# Antibody Fv design against holo-[acyl-carrier-protein] synthase

The target was holo-[acyl-carrier-protein] synthase from Hydrogenobaculum sp.

Target sequence: MLGIDIIKNIRIAKALERFGYHFLNRVYTEYEINLCKMNVECLSGRFAAKEASIKAFSFLSIRRFSFRDFEVVKSKNGIPELRIKDAYINDFLKAQKLKPFISISHEKEFSVAVCYITKEERIC

Starting Fv, numbered sequentially along each chain: VH: QVQLQQSGPRLVRPSQTLSLTCAISGDSISKSLTVWSWIRQSPSRGLEWLGRTFYATLWDNEYAVSVKSRITVNPDTSRNQFTLQLNSVTPEDTALYYCARSVITIDKNGLDYWGQGTLVTVSS VL: QSALTQPASVSGSPGQSITISCTGTSSEPPDLFVVTWYQQHPDKAPKVLLYYDDQRASGVSSRFSGSKSGNTASLTISGLQAEDQADYHCSSDTDEEGLVFGGGTKLTVL

Co-folded model of the target and the binder:
């Protein structure tokens, strides 16, 4: 199950110009806002990752997902990782042995992200 | 302290181009999420936003619909200033012109520093 | 067509409270209607009073407060003082027209 999204970074900047913290609160979690603050590339990459995740998770046909169902965290290696905010969805993924992966890339004009949901190998 | 210093002619003949400059001190024109605007004020129209430029990974310009066909706002990063050019002026363009800054943060979204104002008269 | 409507004038006596309205059009959803308030004394540039409907700018007295209901934002000045006599402007950023100002309200302190 695969989702991809690309966004012009300026689109995020224009949303910040118009809506400020209202935009931030509608899209990002407190963790993400504290991590990115007002950094446009950080916010754009996470926006793209959340969109990609919404697209990938729509294949599960469970319910409609929104931006705040997903949280993009930084692992101890500095690598972005997807966290699911809904306990039921986390339990569903464990029962189905599915794990989501994300990747984010930036350029000066664009951010692109992918979300890939695949079978998790059994690890003890 | 941020200061905006305006310069340019105060009398312009009809059909000519009105040109104003706003020099910035205490801040950088290329600072991300900092918006540089031109506004004018007249007894008949009150305050009227004309356009703005800002930098967010790329430069972006936006202009008021009423003047869009005649206006250009240009940043000059080497001189830390920005300009207004308004073509084909008529006496209805007679107004007090301001340049202004806004900074977009989680708790601010308005024009916090203004230039001194330049009264421009369009007359033969 | 996102014109902002303000009353042309408002008056009050010292110590009273007054309210200045700023009404947008119904073409914007209410949760996307965000207002900034400015005070302008004669022969001076406007000064920001409130960001984001109700957040006071640095150095602005707590006598100034804001609220919003539907497509109408309100600026309230309590404990009216002679120095509050000024023009008051609201503004809102829009996708289609950019930054829009209201017509302004002249406050007279009696």
């Amino acid at each position: 199950m695969l989702g991809i999204d690309i966004i012009k970074n300026i689109r995020i900047a224009k949303a910040l110009e118009r809506f400020g913290y209202h935009f931030l609160n509608r899209v990002y979690t407190e963790y993400e806002i504290n991590l990115c603050k007002m950094n446009v590339e950080c916010l754009s990459g996470r926006f793209a990752a959340k969109e990609a995740s919404i697209k990938a998770f729509s294949f599960l046909s469970i319910r409609r997902f929104s931006f705040r169902d997903f949280e993009v965290v930084k692992s101890k290696n500095g690598i972005p990782e997807l966290r699911i905010k809904d306990a039921y969805i986390n339990d569903f993924l464990k029962a189905q042995k599915l794990k989501p992966f994300i990747s984010i890339s930036h350029e000066k004009e664009f951010s692109v992200a992918v979300c890939y949901i695949t079978k998790e190998e059994r690890i003890c | 302290q941020v200061q905006l210093q305006q310069s340019g002619p105060r009398l312009v003949r009809p059909s000519q181009t009105l040109s104003l400059t706003c020099a910035i001190s205490g801040d950088s024109i290329s600072k991300s999420l900092t918006v540089w605007s031109w506004i004018r004020q007249s007894p008949s129209r009150g305050l009227e936003w004309l356009g703005r430029t800002f930098y967010a990974t790329l430069w972006d310009n936006e202009y008021a619909v009423s003047v869009k066909s005649r206006i250009t706002v240009n940043p000059d990063t080497s001189r830390n200033q920005f300009t207004l050019q308004l073509n084909s002026v008529t006496p209805e363009d007679t107004a007090l012109y301001y340049c202004a800054r806004s900074v977009i943060t989680i708790d601010k979204n308005g024009l916090d520093y203004w230039g001194q104002g330049t009264l421009v008269t369009v007359s033969s | 067509q996102s014109a902002l409507t303000q009353p042309a004038s408002v008056s009050g006596s010292p110590g009273q409270s007054i309210t200045i309205s700023c009404t947008g059009t119904s073409s914007e959803p209410p949760d996307l209607f965000v207002v900034t308030w400015y005070q302008q004394h004669p022969d001076k540039a406007p000064k920001v009073l409130l960001y984001y409907d109700d957040q006071r700018a640095s150095g602005v007295s707590s006598r100034f407060s804001g609220s919003k209901s539907g497509n109408t934002a309100s600026l309230t000045i309590s404990g009216l003082q002679a120095e509050d006599q000024a023009d008051y402007h609201c503004s809102s950023d829009t996708d289609e027209e950019g930054l829009v100002f209201g017509g302004g309200t002249k406050l007279t302190v009696l």

All structures and binding effects described here were computed rather than measured.

## CDR-H3 and the neighbouring loops

In trial 1, the VH Ile106Leu variant looked like a slightly better predicted binder than the starting design. Both isomers packed against target Tyr21 from CDR-H3, while VL Tyr52 gained a hydrogen bond to that residue's backbone. The different branching may have eased the fit, and the variant became the current lead.

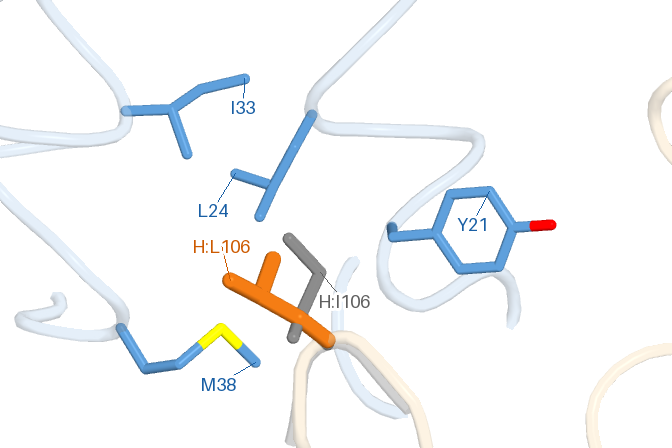
VH Ile106Leu, with the old side chain gray, the new one orange, and target Tyr21, Leu24, Ile33 and Met38 blue. These views use one predicted model apiece and draw its polar contacts as dashes; some don't hold up in repeat predictions, and the text doesn't count them.

Trial 2 combined VH Tyr55Gln, VH Thr57Leu and VL Leu32Phe. All told, the variant was predicted to bind far more weakly than the current lead. In CDR-H2, VH Tyr55 had grazed target Lys108, and VH Thr57 had hydrogen-bonded to its backbone and touched target Val40. VL Leu32 had rested on target Phe19. The variant could not be placed reliably, so its contacts offered no explanation.

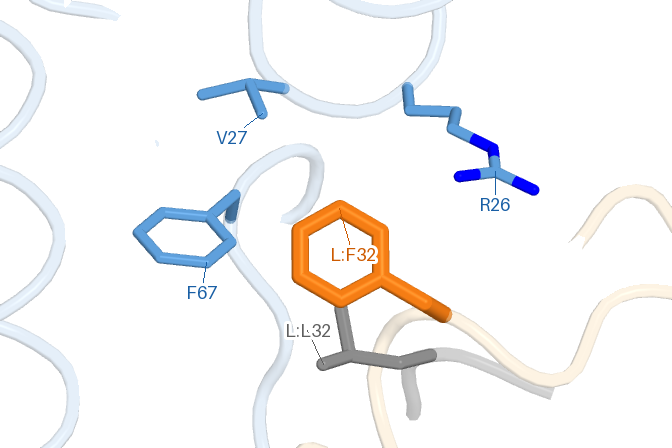
VL Leu32Phe with target Arg26, Val27 and Phe67, the old binder overlaid on the new pose.

Trial 3 brought together VH Leu33Trp, VH Arg52Tyr and VL Tyr52Glu, and predicted binding trailed far behind the current lead. The original residues had supplied, respectively, packing against target Ala13, Met38 and Val40, a salt bridge to target Glu17, and contacts with target Gly20 and Tyr21. No dependable pose emerged, and no single change could be blamed.

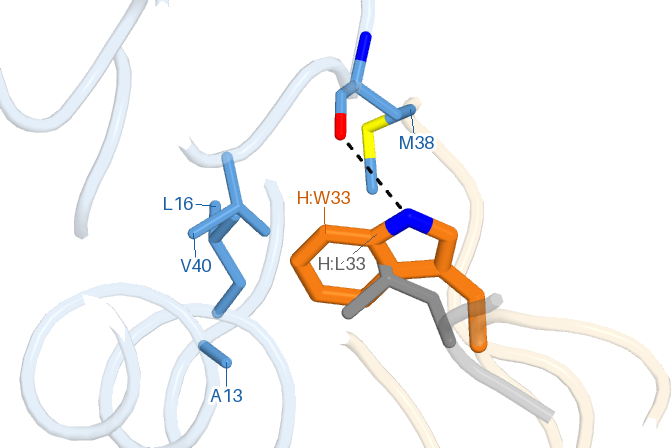
VH Leu33Trp with target Ala13, Leu16, Met38 and Val40.

## Around target Glu17 and Arg18

In trial 4, VL Asp93Leu boosted predicted binding. The CDR-L3 aspartate had sat close to target Glu17, another negative charge. Leucine packed against that glutamate while keeping the packing and backbone hydrogen bond with target Arg18. Trading repulsion for a nonpolar contact probably helped, and the change was carried forward.

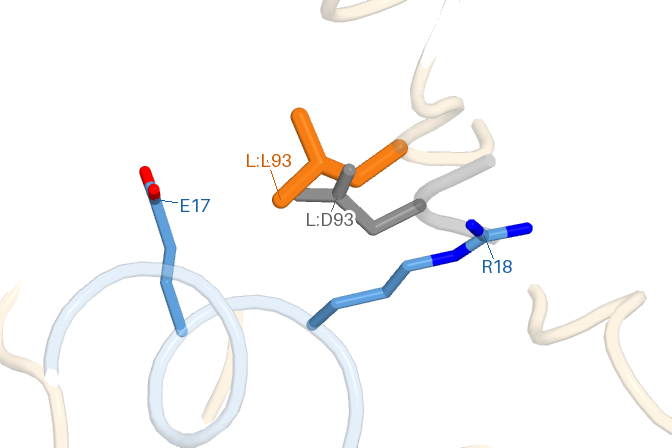
VL Asp93Leu with target Glu17 and Arg18.

Trial 5 tested VH Ser32Arg, VH Phe54Gln and VL Leu93His, and the computed verdict was reduced binding. VH Arg32 formed a new salt bridge with target Glu41. However, VH Gln54 exchanged packing against target Ile10 and Ala13 for a hydrogen bond to target Glu17, and VL His93 kept only its packing against target Arg18. The lost nonpolar contacts may have outweighed the polar gains.

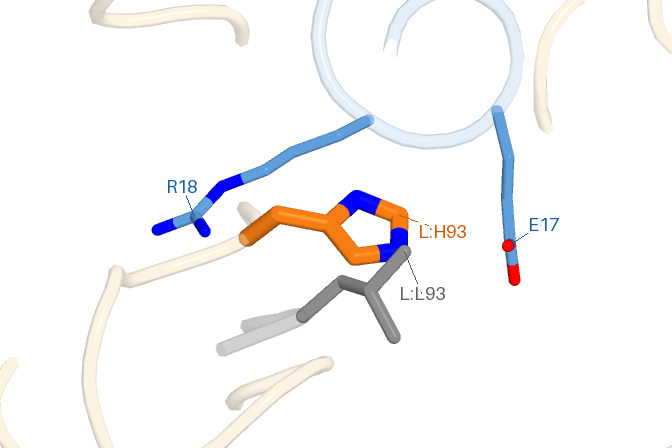
VL Leu93His with target Glu17 and Arg18.

With VH Asp60Met, VL Leu32Asp and VL Tyr52Ser, trial 6 looked neither better nor worse than the current lead in predicted binding. VH Met60 still touched target Ile10 but lost the salt bridge to target Lys14, which VH Glu62 took over, perhaps compensating. VL Asp32 stayed against target Phe19 but lost a backbone hydrogen bond to target Arg18, and VL Ser52 made no lasting contact. None of the changes was kept.

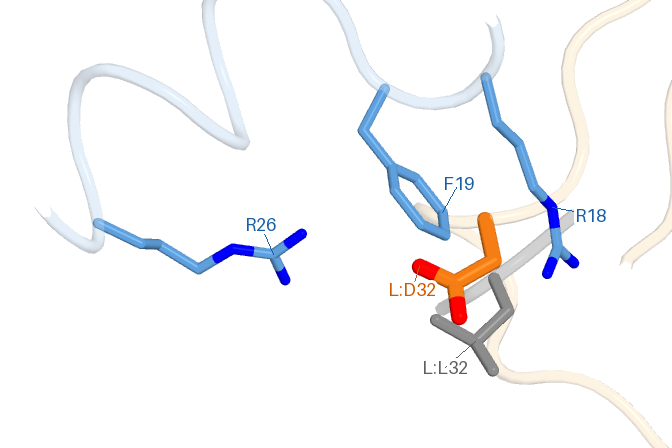
VL Leu32Asp with target Arg18, Phe19 and Arg26.

Trial 7 made VL Glu28Tyr in CDR-L1, and overall the variant was expected to bind about as well as the current lead. A salt bridge to target Arg18 gave way to packing against the same residue, apparently an even trade. The glutamate stayed.

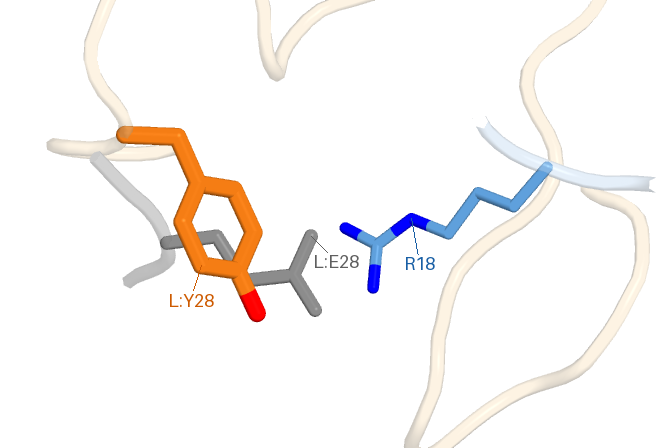
VL Glu28Tyr with target Arg18, the old binder overlaid on the new pose.

## The VH loops near target Met38, Val40 and Lys108

In trial 8, modelled binding by the VH Leu58Gln variant trailed that of the current lead. The CDR-H2 leucine had lain against target Lys108 and Glu109, whereas glutamine touched target Ile10 instead. Charged side chains have nonpolar stems, which leucine probably covered better.

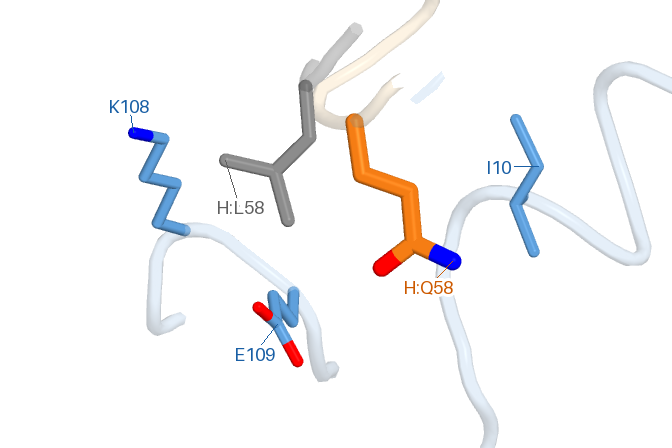
VH Leu58Gln with target Ile10, Lys108 and Glu109.

In trial 9, VH Leu33Gly reduced predicted binding. This CDR-H1 leucine had covered target Met38 and Val40, and glycine made no persistent contact. New contacts from VH Ala56 and VH Thr57 apparently could not replace that hydrophobic packing.

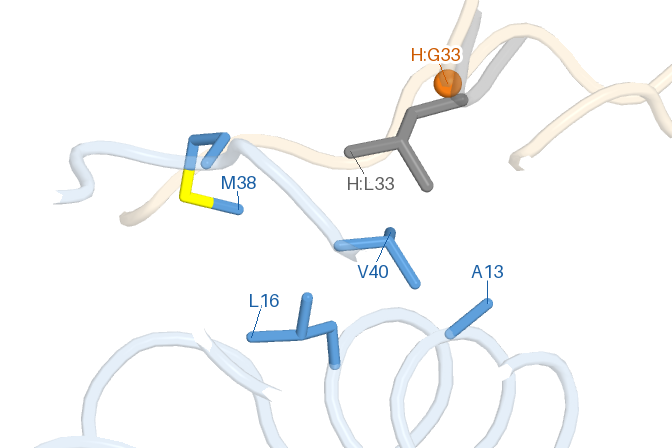
VH Leu33Gly with target Ala13, Leu16, Met38 and Val40.

For VH Thr57Tyr in trial 10, the predicted verdict was weaker binding. Tyrosine kept the contacts with target Asn9 and Val40, but packed against target Lys108 instead of hydrogen-bonding to its backbone. Nearby, VH Phe54 lost target Ile10 and VH Leu58 lost target Lys108, suggesting that the large ring disturbed its neighbours.

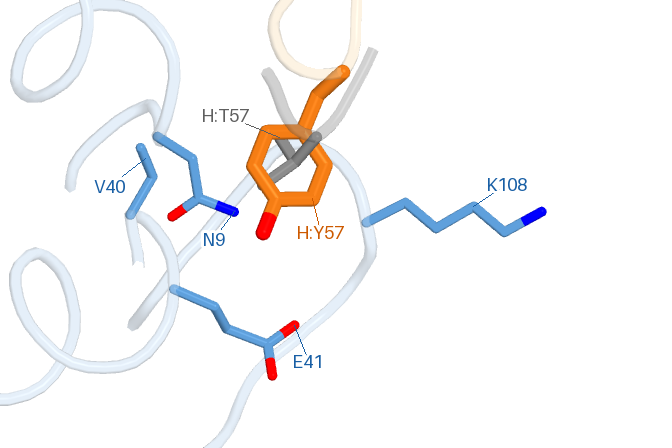
VH Thr57Tyr with target Asn9, Val40, Glu41 and Lys108.

In trial 11, the VH Ile104Phe variant looked much like the current lead in predicted affinity. The CDR-H3 ring retained target Leu16 and Glu17 and also reached target Met38. Lost packing at VH Thr57 and VH Leu58 may have offset this, and isoleucine was retained.

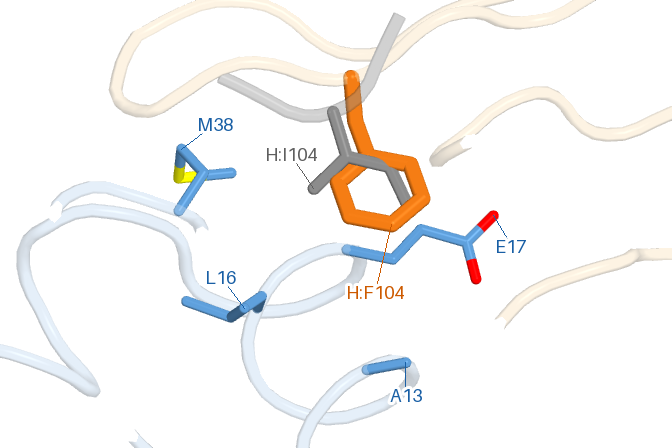
VH Ile104Phe with target Ala13, Leu16, Glu17 and Met38.

Trial 12 tested VH Thr57His, and on balance the variant was predicted to bind no differently. Histidine leaned on target Lys108, giving up the backbone hydrogen bond and the contacts with target Asn9 and Val40. Losing that bond was therefore unlikely to explain the tyrosine result by itself. Threonine remained in the current lead.

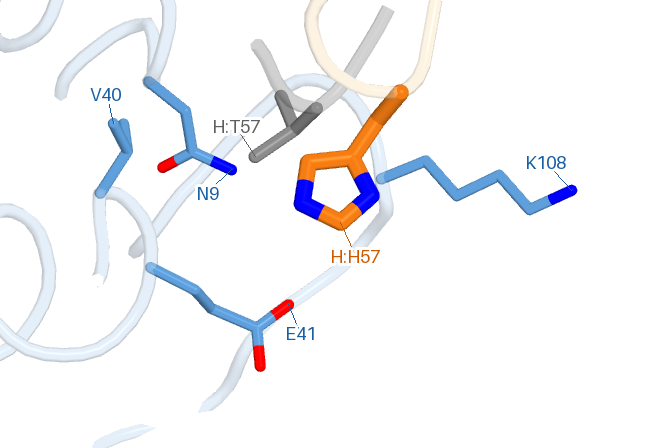
VH Thr57His with target Asn9, Val40, Glu41 and Lys108.

## CDR-L2 and CDR-H3 near target Gly20 and Tyr21

In trial 13, computed binding by the VL Tyr52Val variant fell short of the current lead. The CDR-L2 tyrosine had packed against target Phe19 and Gly20 and hydrogen-bonded to the latter's backbone, while valine seemed too short to reach. Serine had lost the same contacts without a net penalty in trial 6, where the accompanying changes may have masked the cost.

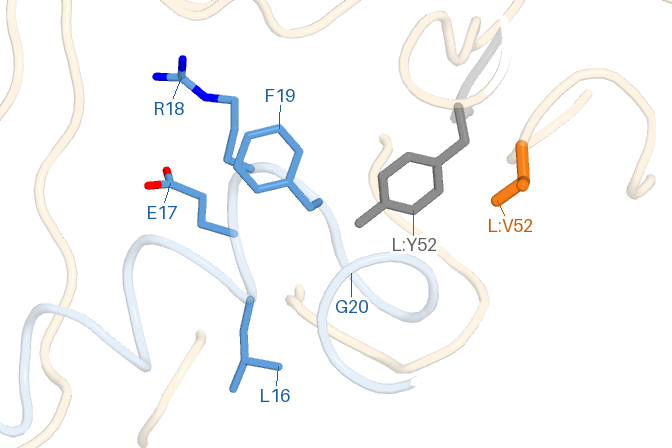
VL Tyr52Val with target Leu16, Glu17, Arg18, Phe19 and Gly20.

In trial 14, VH Leu106Arg strengthened predicted binding. Arginine gave up target Met38 but stayed against target Tyr21, adding a backbone-to-backbone hydrogen bond with it. VH Asn109 and VL Tyr52 also gained hydrogen bonds to the backbones of target Glu17 and Leu16, respectively. The benefit may have come from better seating of the loops rather than from charge. This variant became the current lead.

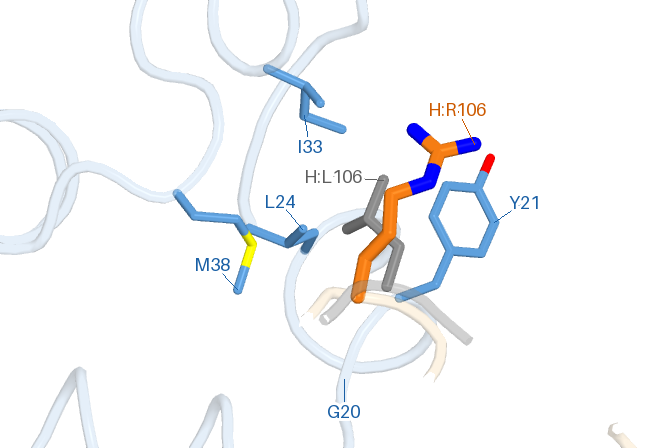
VH Leu106Arg with target Gly20, Tyr21, Leu24, Ile33 and Met38.

The modelled verdict on VL Asp54Asn in trial 15 was essentially unchanged binding. Neither residue held a contact with the target from this CDR-L2 position, and the change was dropped.

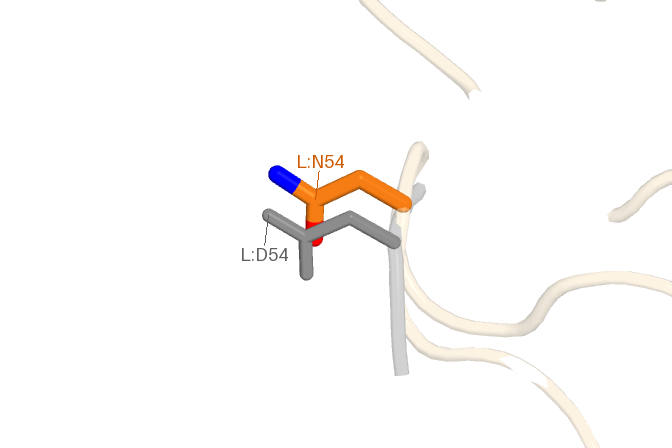
VL Asp54Asn, with no target residue near enough to draw.

## The binder face over target Ala13 and Glu41

Trial 16 combined VH Leu33Phe, VL Glu28Tyr and VL Thr94Tyr, and looked like a far worse predicted binder than the current lead. VH Phe33 kept leucine's contacts and added target Leu16. VL Tyr28 lost the salt bridge to target Arg18, which VL position 94 only brushed before and after. VH Phe54 also lost target Ile10, so crowding by the new VH ring was possible, though no change was isolated.

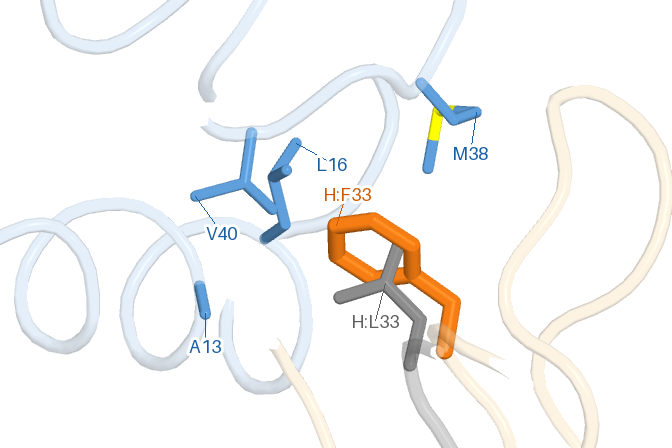
VH Leu33Phe with target Ala13, Leu16, Met38 and Val40.

In trial 17, predicted binding by the VH Phe54Lys variant lagged behind the current lead. Lysine kept the contact with target Ile10 but lost target Ala13, and VH Asp60 lost its salt bridge to target Lys14. A flexible, positive side chain probably suited this nonpolar helix surface less well than the ring.

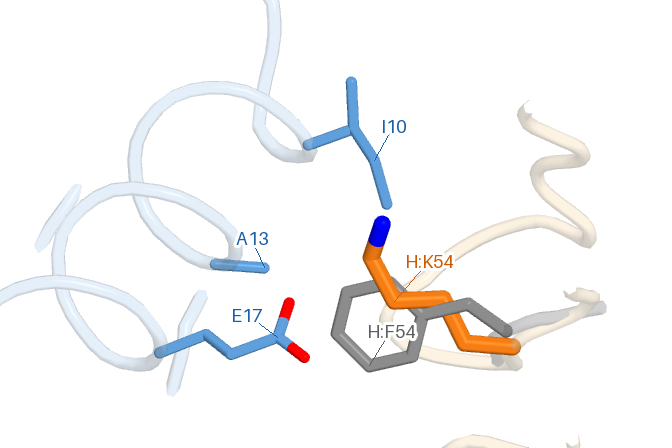
VH Phe54Lys with target Ile10, Ala13 and Glu17.

In trial 18, VH Lys31Arg, VH Ser32Arg and VH Lys108Arg together boosted predicted binding. In CDR-H1, VH Arg32 formed a salt bridge with target Glu41 where serine had made no stable contact, and VH Thr57 gained packing against that glutamate. The other two positions held no target contact before or after. The bridge was a plausible cause, but it was never tested alone and had also appeared in trial 5. All three changes were kept.

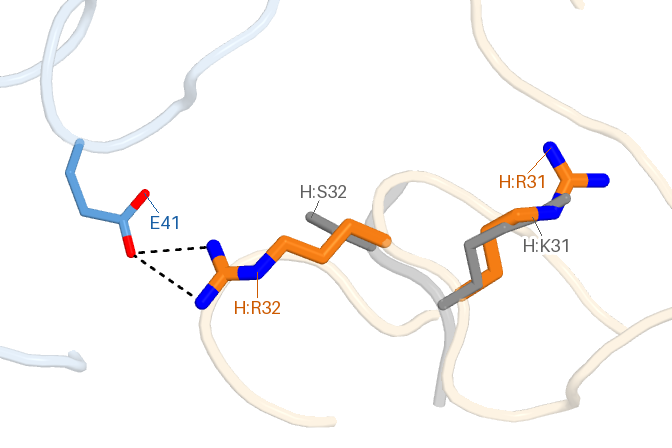
VH Ser32Arg and VH Lys31Arg with target Glu41.

## The whole interface

The best design came from trial 18 and was predicted to bind far better than the start. It carried VH Lys31Arg, VH Ser32Arg, VH Ile106Arg (by way of leucine), VH Lys108Arg and VL Asp93Leu.

Final sequence: VH: QVQLQQSGPRLVRPSQTLSLTCAISGDSISRRLTVWSWIRQSPSRGLEWLGRTFYATLWDNEYAVSVKSRITVNPDTSRNQFTLQLNSVTPEDTALYYCARSVITRDRNGLDYWGQGTLVTVSS VL: QSALTQPASVSGSPGQSITISCTGTSSEPPDLFVVTWYQQHPDKAPKVLLYYDDQRASGVSSRFSGSKSGNTASLTISGLQAEDQADYHCSSLTDEEGLVFGGGTKLTVL

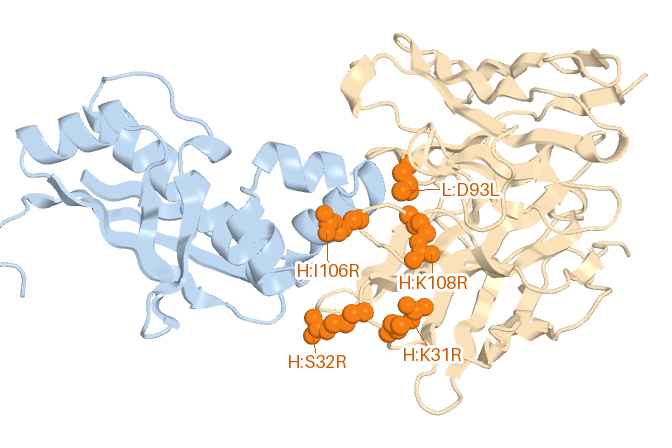
The final complex, with the target pale blue, the binder pale orange and side chains that differ from the start as orange spheres.

The predictions favored nonpolar packing by VH Leu33 on target Met38 and Val40, VH Phe54 on target Ile10 and Ala13, and VH Leu58 on target Lys108 and Glu109. Beside target Glu17, they preferred leucine to aspartate at VL 93 and accepted isoleucine or phenylalanine at VH 104. They also favored VL Tyr52 and VH Arg106, which hydrogen-bonded to the target backbone between Leu16 and Tyr21.

Complementary charges completed the preferred interface: VH Arg32 with target Glu41, VH Arg52 with target Glu17, VH Asp60 with target Lys14, and VL Glu28 and VL Asp95 with target Arg18. The bridges from VH Asp60 and VL Glu28 appeared replaceable in some settings.

The predictions argued against glycine at VH 33, polar replacements at VH 54 or VH 58, valine at VL 52, and tyrosine at VH 57, where threonine or histidine served. Aromatic residues at VH 33 also warranted caution, although they were tried only alongside other changes.